Mutating a minibinder against a VapC family toxin

The target was a type II toxin-antitoxin system VapC family toxin.

Target sequence: MTLLLDTHVALWAITGDATLGVEFLDRLRHDPDVFLSPVSLWEITIKQQAGKLSGPPDLAERVRDMGFRELPVTHDHAITAGRLPPHHRDPFDRMLVAQAITENLTLATRDASIPLYEVDVLKV

Starting binder: SDLEEEAERFESNMRNFGFTDDAIELFAEMYLAYFGDNGDYTEDEFVDYLKDEMGYSENEAQFLYDFMMAIVDSQ

The predicted pose of the binder on its target:
């Protein structure tokens, strides 16, 4: 199973948050098939500038450099995101779902609203 | 101009985060349309612009606007 991380999972991974569990954290460190989207890096930057996320000023860069595989956002991903059913309006979540669907990836998330889409989910 | 400089910064940020050139072109065109000389759009007027001029559905246009504005608001 090939994973795409949502933004919260990526942040919990860099902080070593115990709520993910030691087995999942160990997988993230050693599994070569874990993807990270620039959408998550962008969301981190936005939250820091709004004062809603504490951390070093280079947090987004540190997350980028954790060794996850990059998943570039394409035009087709953006259009697919716009075509999703309107279960919620968060454009970052919609883009991540669209990327997971388009690239046939499993989205690792704790958000209860994501399974409403026709996307493979790993609940963490 | 200030608009052109802001659009270039918007594009550079997207490129630095790893967006492909085709995605950047889409959002940069929207940025210039929204903030350009014709740019007294409300949200609803710009969503209508995206539907009428670019052929998007209501849901597609709303998403594209929301995503562009989330990026803009971070700058």
């Amino acid at each position: 199973m090939t994973l795409l991380l949502d933004t919260h999972v990526a942040l919990w991974a860099i902080t070593g948050d115990a709520t993910l569990g030691v087995e999942f954290l160990d997988r993230l460190r050693h599994d070569p098939d874990v993807f990270l989207s620039p959408v998550s890096l962008w969301e981190i930057t936005i939250k820091q500038q709004a004062g809603k996320l504490s951390g070093p000023p280079d947090l987004a860069e540190r997350v980028r450099d954790m060794g996850f595989r990059e998943l570039p956002v394409t035009h087709d991903h953006a259009i697919t995101a716009g075509r999703l059913p309107p279960h919620h309006r968060d454009p970052f979540d919609r883009m991540l779902v669209a990327q997971a669907i388009t690239e046939n990836l499993t989205l690792a998330t704790r958000d209860a609203s994501i399974p409403l889409y026709e996307v493979d989910v790993l609940k963490v | 101009s200030d608009l052109e400089e802001e659009a270039e910064r918007f594009e550079s940020n997207m490129r630095n985060f790893g967006f492909t050139d085709d995605a950047i072109e889409l959002f940069a065109e929207m940025y210039l349309a929204y903030f350009g000389d014709n740019g007294d759009y409300t949200e609803d007027e710009f969503v209508d612009y995206l539907k009428d001029e670019m052929g998007y559905s209501e849901n597609e246009a709303q998403f594209l606007y929301d995503f562009m504005m989330a990026i803009v608001d971070s700058q």

The structures and binding outcomes here are all predictions, with no measurements behind them.

1. With E to D at position 60, F to L at 63 and I to V at 71, predicted binding was impaired. In the starting binder's fourth helix, E60 had formed a salt bridge with target R83, F63 had nestled among target A78, A81, G82, P91, R94 and M95, and I71 had touched target W42. Shortening all three may have cost reach and packing, though the mutant could not be placed reliably. The starting design remained the template, meaning the best design so far and the basis of the next mutant.

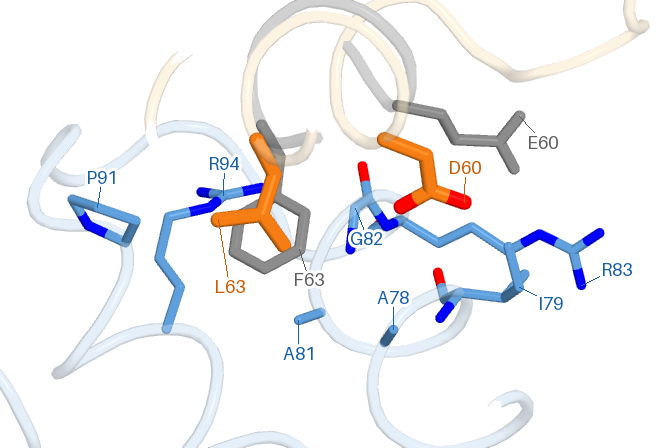
F to L at 63 and E to D at 60 overlaid on the template's pose near target A78, G82 and R83, with old side chains gray, new ones orange and target residues blue. These views use one predicted model apiece and draw its polar contacts as dashes; only those that persist from model to model count as bonds in the text.

2. Engineering in E to Y at position 60, F to N at 63 and I to V at 71 gave the target a looser predicted partner, with no dependable pose. Tyrosine lacked the charge that had paired with target R83, and small, polar asparagine was probably a poor fit for the largely nonpolar site of binder F63.

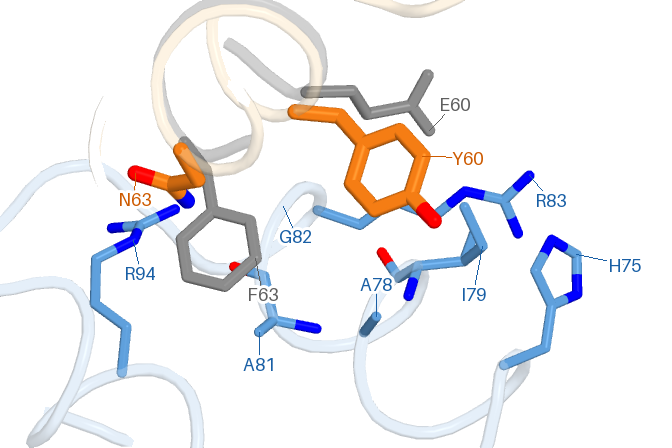
F to N at 63 and E to Y at 60 on the template's pose, near target A78, G82 and R83.

3. The mutant with F to L at position 67, I to L at 71 and S to R at 74 was expected to bind less strongly. In the template, F67 had rested on target P91, F92 and M95, I71 on target W42, and S74 on target I46. The new arrangement was uncertain, but reshaped hydrophobic side chains or a long, charged arginine could have upset this packing.

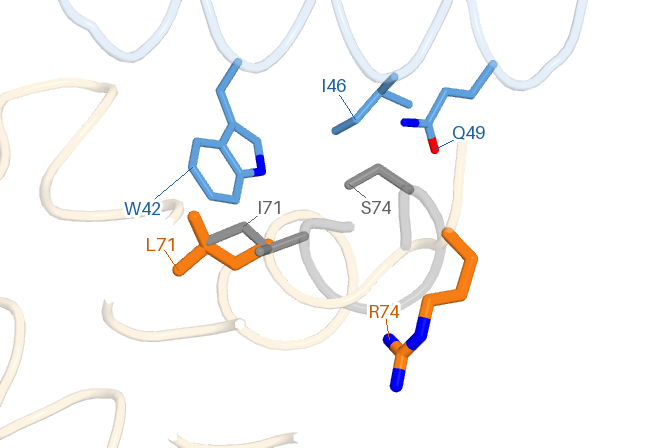
S to R at 74 and I to L at 71 on the template's pose, beside target W42, I46 and Q49.

4. Under D to W at position 22, F to M at 27 and D to H at 66, modelled binding was impaired. Binder D22 had hydrogen-bonded to the backbone of target H75, F27 had covered target A78, and D66 had paired with target R89. No clear pose emerged, though removing both carboxylates plausibly sacrificed those polar links.

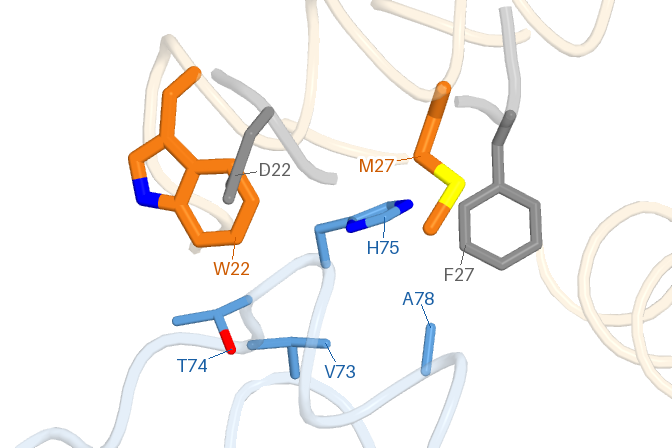
D to W at 22 and F to M at 27 on the template's pose, near target H75 and A78.

5. Introducing N to F at position 13, F to I at 17 and Q to E at 62 made a tighter predicted partner, which became the template. Binder I17 lay against target P38 and W42, where F17 had met L41 and W42, and neighbouring G18 gained a backbone hydrogen bond to target V73. Binder F13 only grazed the W42 that N13 had packed against, and position 62 lost steady contact with target R89. Better seating of the first helix and its loop may have helped, but no mutation was tested alone.

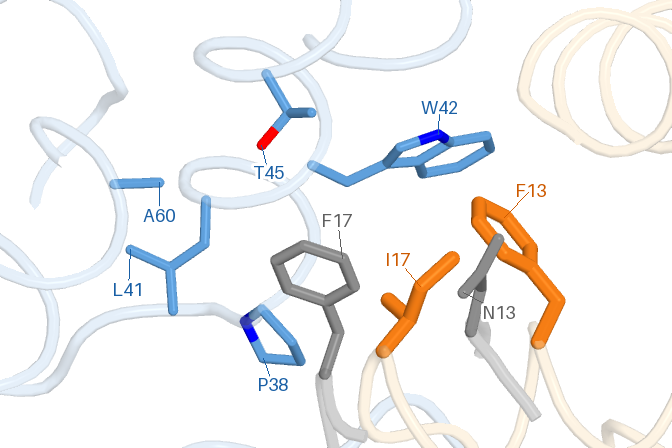
F to I at 17 and N to F at 13, with target P38, L41, W42 and T45.

6. The mutant carrying A to F at position 23, E to L at 60 and F to H at 67 was predicted to bind far less strongly, and its placement was unresolved. Binder A23 had sat against target T74, perhaps with no room for a ring. Leucine could not keep the salt bridge to target R83, and histidine brought polarity where F67 had met target W42, P91 and M95.

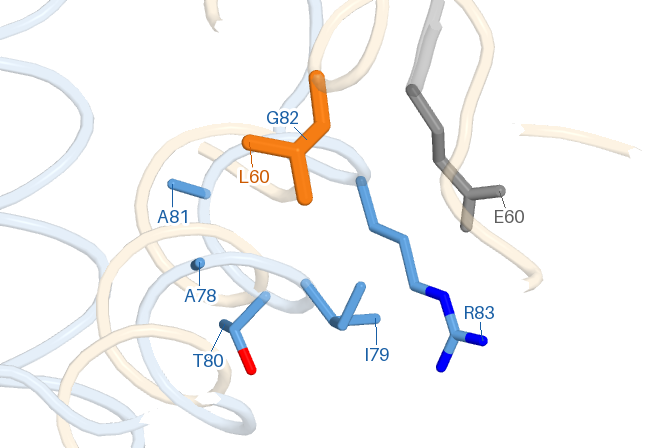
E to L at 60 on the template's pose, near target G82 and R83.

7. Computed binding was severely impaired by L to M at position 26, F to I at 63 and L to F at 64. Binder L26 had leaned on target H75, while L64 had only brushed target A78. Without a trustworthy pose the cause stayed open, but branched isoleucine may have filled the broad site of binder F63 poorly, with the new ring next door unable to compensate.

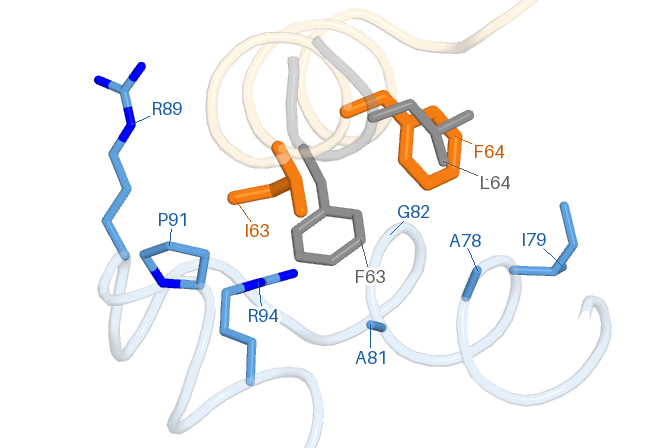
F to I at 63 and L to F at 64, with target A78, G82, P91 and R94.

8. With M to A at position 30, D to E at 52 and F to M at 67, the target gained a much tighter predicted partner, and all three were carried forward. Positions 30 and 52 had no stable target contact before or after. Binder M67 kept target W42 and P91 but gave up M95, while binder F13, N59 and D66 gained packing on target W42, P86 and R89, respectively. Binder Y56 and S74 lost contacts. Flexible methionine may have let the helices settle, although the other mutations could have mattered through the binder's fold.

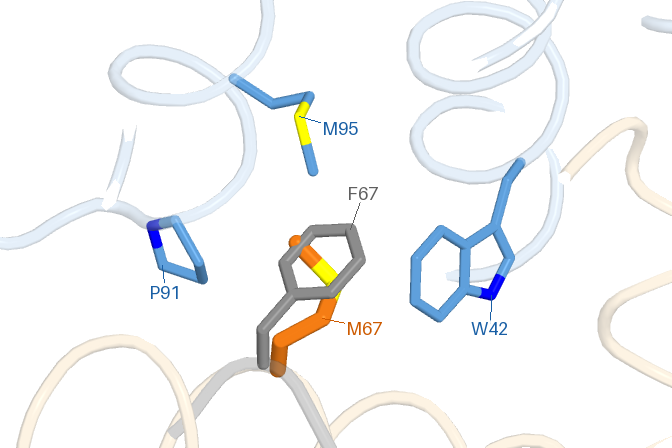
F to M at 67, with target W42, P91 and M95.

9. The mutant with S to N at position 12 was expected to bind about as strongly, so the template stayed. Neither side chain engaged the target from this spot in the first helix, consistent with a harmless polar swap. Binder N59 lost its contact with target P86 at no evident cost.

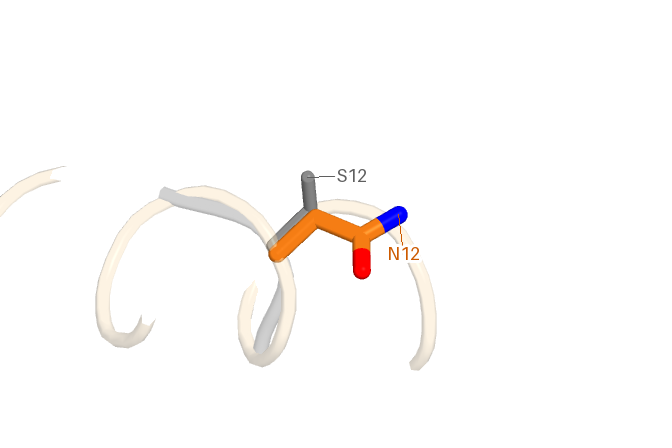
S to N at 12, with no target residue close enough to show.

10. Predicted binding was impaired under D to A at position 48. This third-helix position made no lasting target contact in either form. Elsewhere, binder N59 traded packing on target P86 for hydrogen bonds to L84 and R94, S74 gained target W42, and E60 lost its backbone bond to target G82. These mixed shifts did not clearly explain the decline.

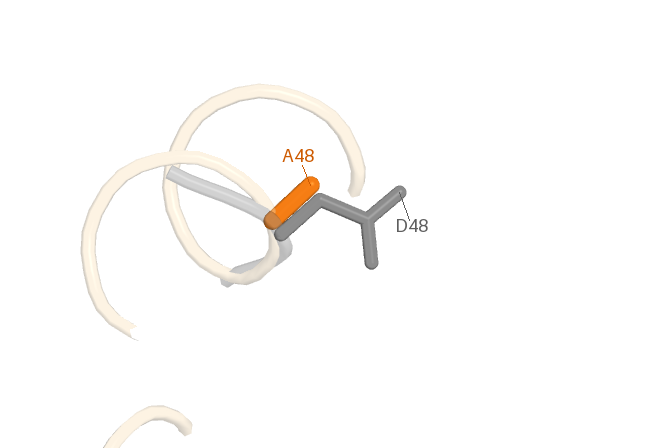
D to A at 48, with no target residue nearby.

11. Building in F to S at position 19, F to L at 27 and E to D at 62 produced a far looser predicted partner that could not be positioned with confidence. In the template, loop residue F19 had bridged target W42 and V73, F27 had met target A78, and E62 had by now come to rest on target R89. Losing both rings probably stripped away useful hydrophobic surface.

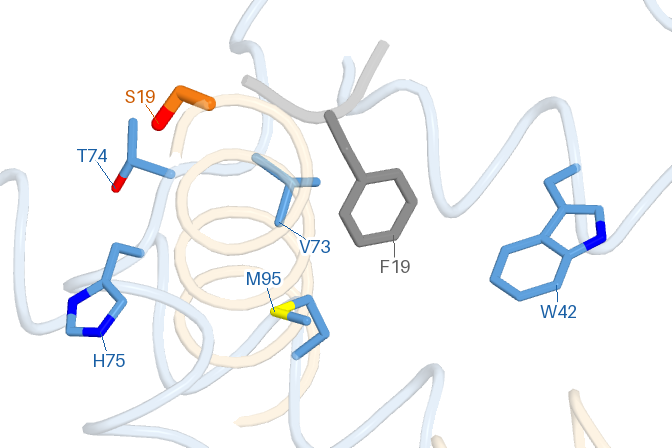
F to S at 19 on the template's pose, near target W42 and V73.

12. The mutant with E to S at position 29 was predicted to bind less strongly. Neither residue held a target contact, and binder N59 again exchanged target P86 for hydrogen bonds to L84 and R94, so extra hydrogen bonds were no guarantee of improvement. The contacts offered little explanation, but serine's lower helix propensity might have destabilized the second helix.

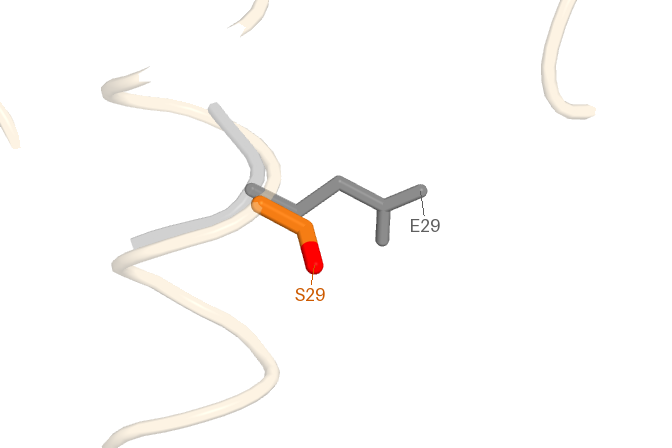
E to S at 29, with no target residue within drawing range.

13. Modelled binding was improved under N to G at position 38, and this mutant became the template. The loop position stayed off the interface, yet binder F10 and M14 gained packing on target W42, and F13 reached target T45. Binder N59, F63 and A70 lost target P86, A78 and W42, respectively. Glycine's backbone freedom may have eased the loop and let the first helix lie closer to the target.

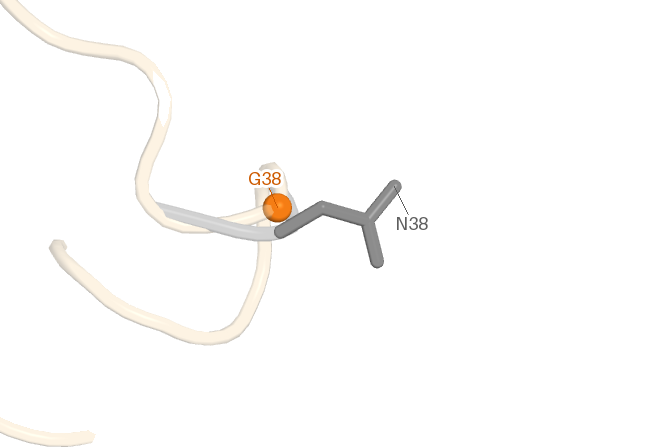
N to G at 38, with the earlier binder laid onto the new pose and no target residue nearby.

14. Adding I to P at position 17, F to S at 27 and N to E at 59 left the target with a much looser predicted partner and no reliable pose. Binder I17 had contacted target P38, L41 and W42, F27 had covered target A78 and M95, and N59 had bonded to the backbone of target L84. Proline could have distorted the helix, serine offered little packing, and glutamate lacked asparagine's hydrogen-bond donor.

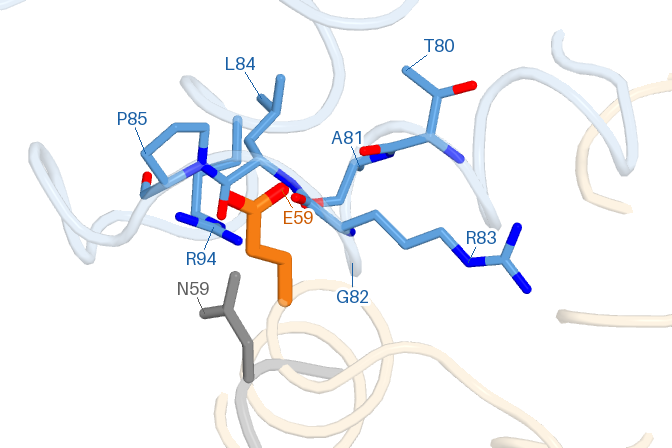
N to E at 59 on the template's pose, near target G82, L84 and R94.

15. The mutant with D to Y at position 22, E to Q at 43 and E to S at 60 was expected to bind far less strongly. Binder D22 had touched target H75, while E43 and E60 had formed salt bridges with target R89 and R83. The new geometry was uncertain, but losing the charges facing those arginines was a likely contributor.

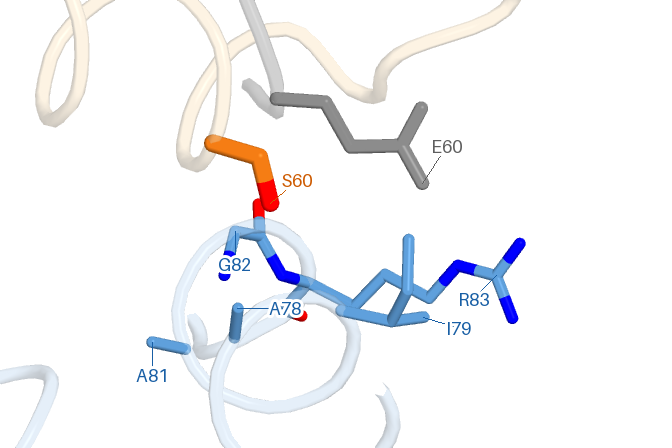
E to S at 60 on the template's pose, beside target G82 and R83.

16. With G to W at position 18, F to L at 27 and S to L at 74, predicted binding was greatly impaired, and no convincing pose was found. Binder G18 had bonded backbone to backbone with target V73, in a loop conformation that tryptophan may not have tolerated. The leucines also removed the ring facing target A78 and M95 and added bulk beside target I46.

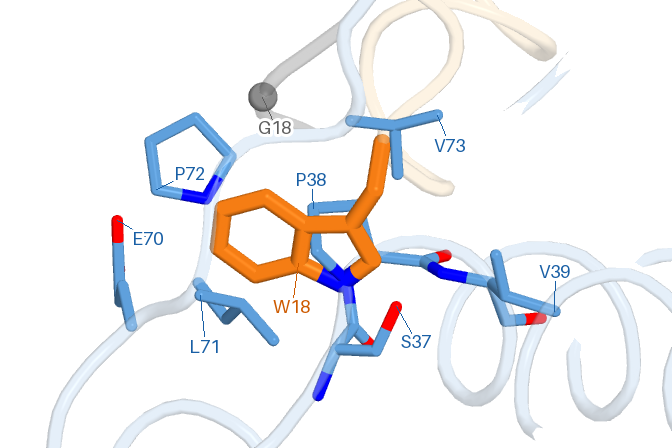
G to W at 18 on the template's pose, near target P38, P72 and V73.

17. Engineering in F to I at position 19, F to L at 63 and S to A at 74 made a far looser computed partner. Binder I19 retained target W42 and V73 but lost P38, and L63 retained target A81, G82 and P91 but lost R94 and M95. Binder A74 still touched target I46. Despite new packing from binder T20 and A23 onto target V73, the aliphatic replacements apparently could not cover what the rings had.

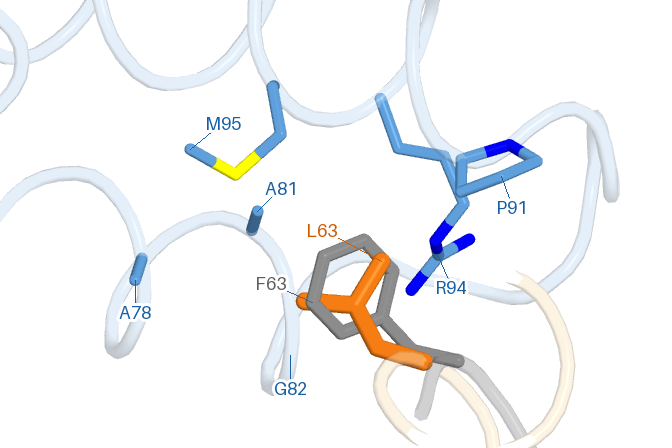
F to L at 63, with target A81, G82, P91, R94 and M95.

18. The mutant with T to M at position 20, D to Y at 66 and S to V at 74 was predicted to bind much less strongly. Binder M20 packed more widely, across target P72, V73 and T74, but lacked threonine's side-chain hydrogen bond to the V73 backbone. Binder Y66 kept target P91 while losing the R89 salt bridge, and V74 stayed on target I46. The added nonpolar surface seemingly failed to repay the lost polar links and thinner packing at binder I17, L26 and M67.

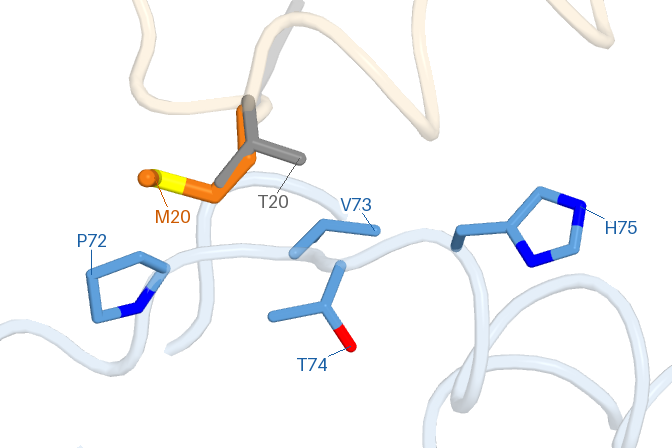
T to M at 20, with target P72, V73, T74 and H75.

The best design overall was mutant 13, which had a confidently modelled interface and far better predicted binding than the start. It combined N to F at 13, F to I at 17, M to A at 30, N to G at 38, D to E at 52, Q to E at 62 and F to M at 67.

Final binder: SDLEEEAERFESFMRNIGFTDDAIELFAEAYLAYFGDGGDYTEDEFVDYLKEEMGYSENEAEFLYDMMMAIVDSQ

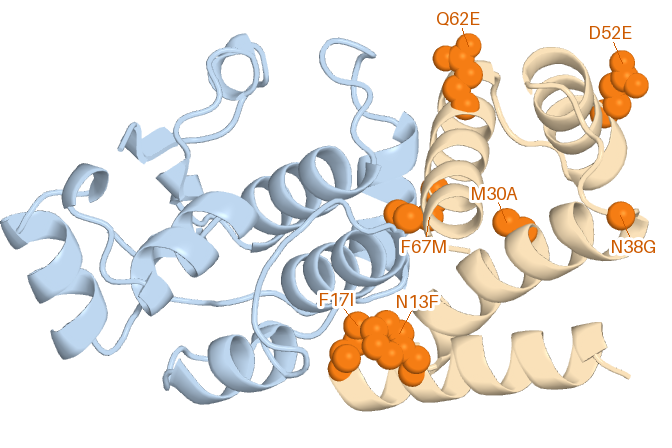
The whole final complex, with the target pale blue, the binder pale orange and side chains that differ from the start as orange spheres.

The predictions favored a binder that surrounded target W42 with hydrophobic side chains, here F10, F13, M14, I17, F19, M67 and I71. They also favored keeping aromatic rings at binder positions 19, 27 and 63, the last spanning target A81, G82, P91, R94 and M95. The preferred polar contacts were specific: binder G18 and T20 bonded to the backbone of target V73, N59 to that of target L84, and acidic E43, D66, E60 and D73 faced target R89, R83 and K52.

The predictions argued against shrinking those three rings, neutralizing the acids that met the target's arginines, or putting bulky residues into the binder's loop at 18 and 20. Those mutations all came in groups, so the preference at each position remained an inference. Single mutations showed that positions off the interface mattered too, with glycine favored at 38, and the original acids preferred over serine at 29 and alanine at 48.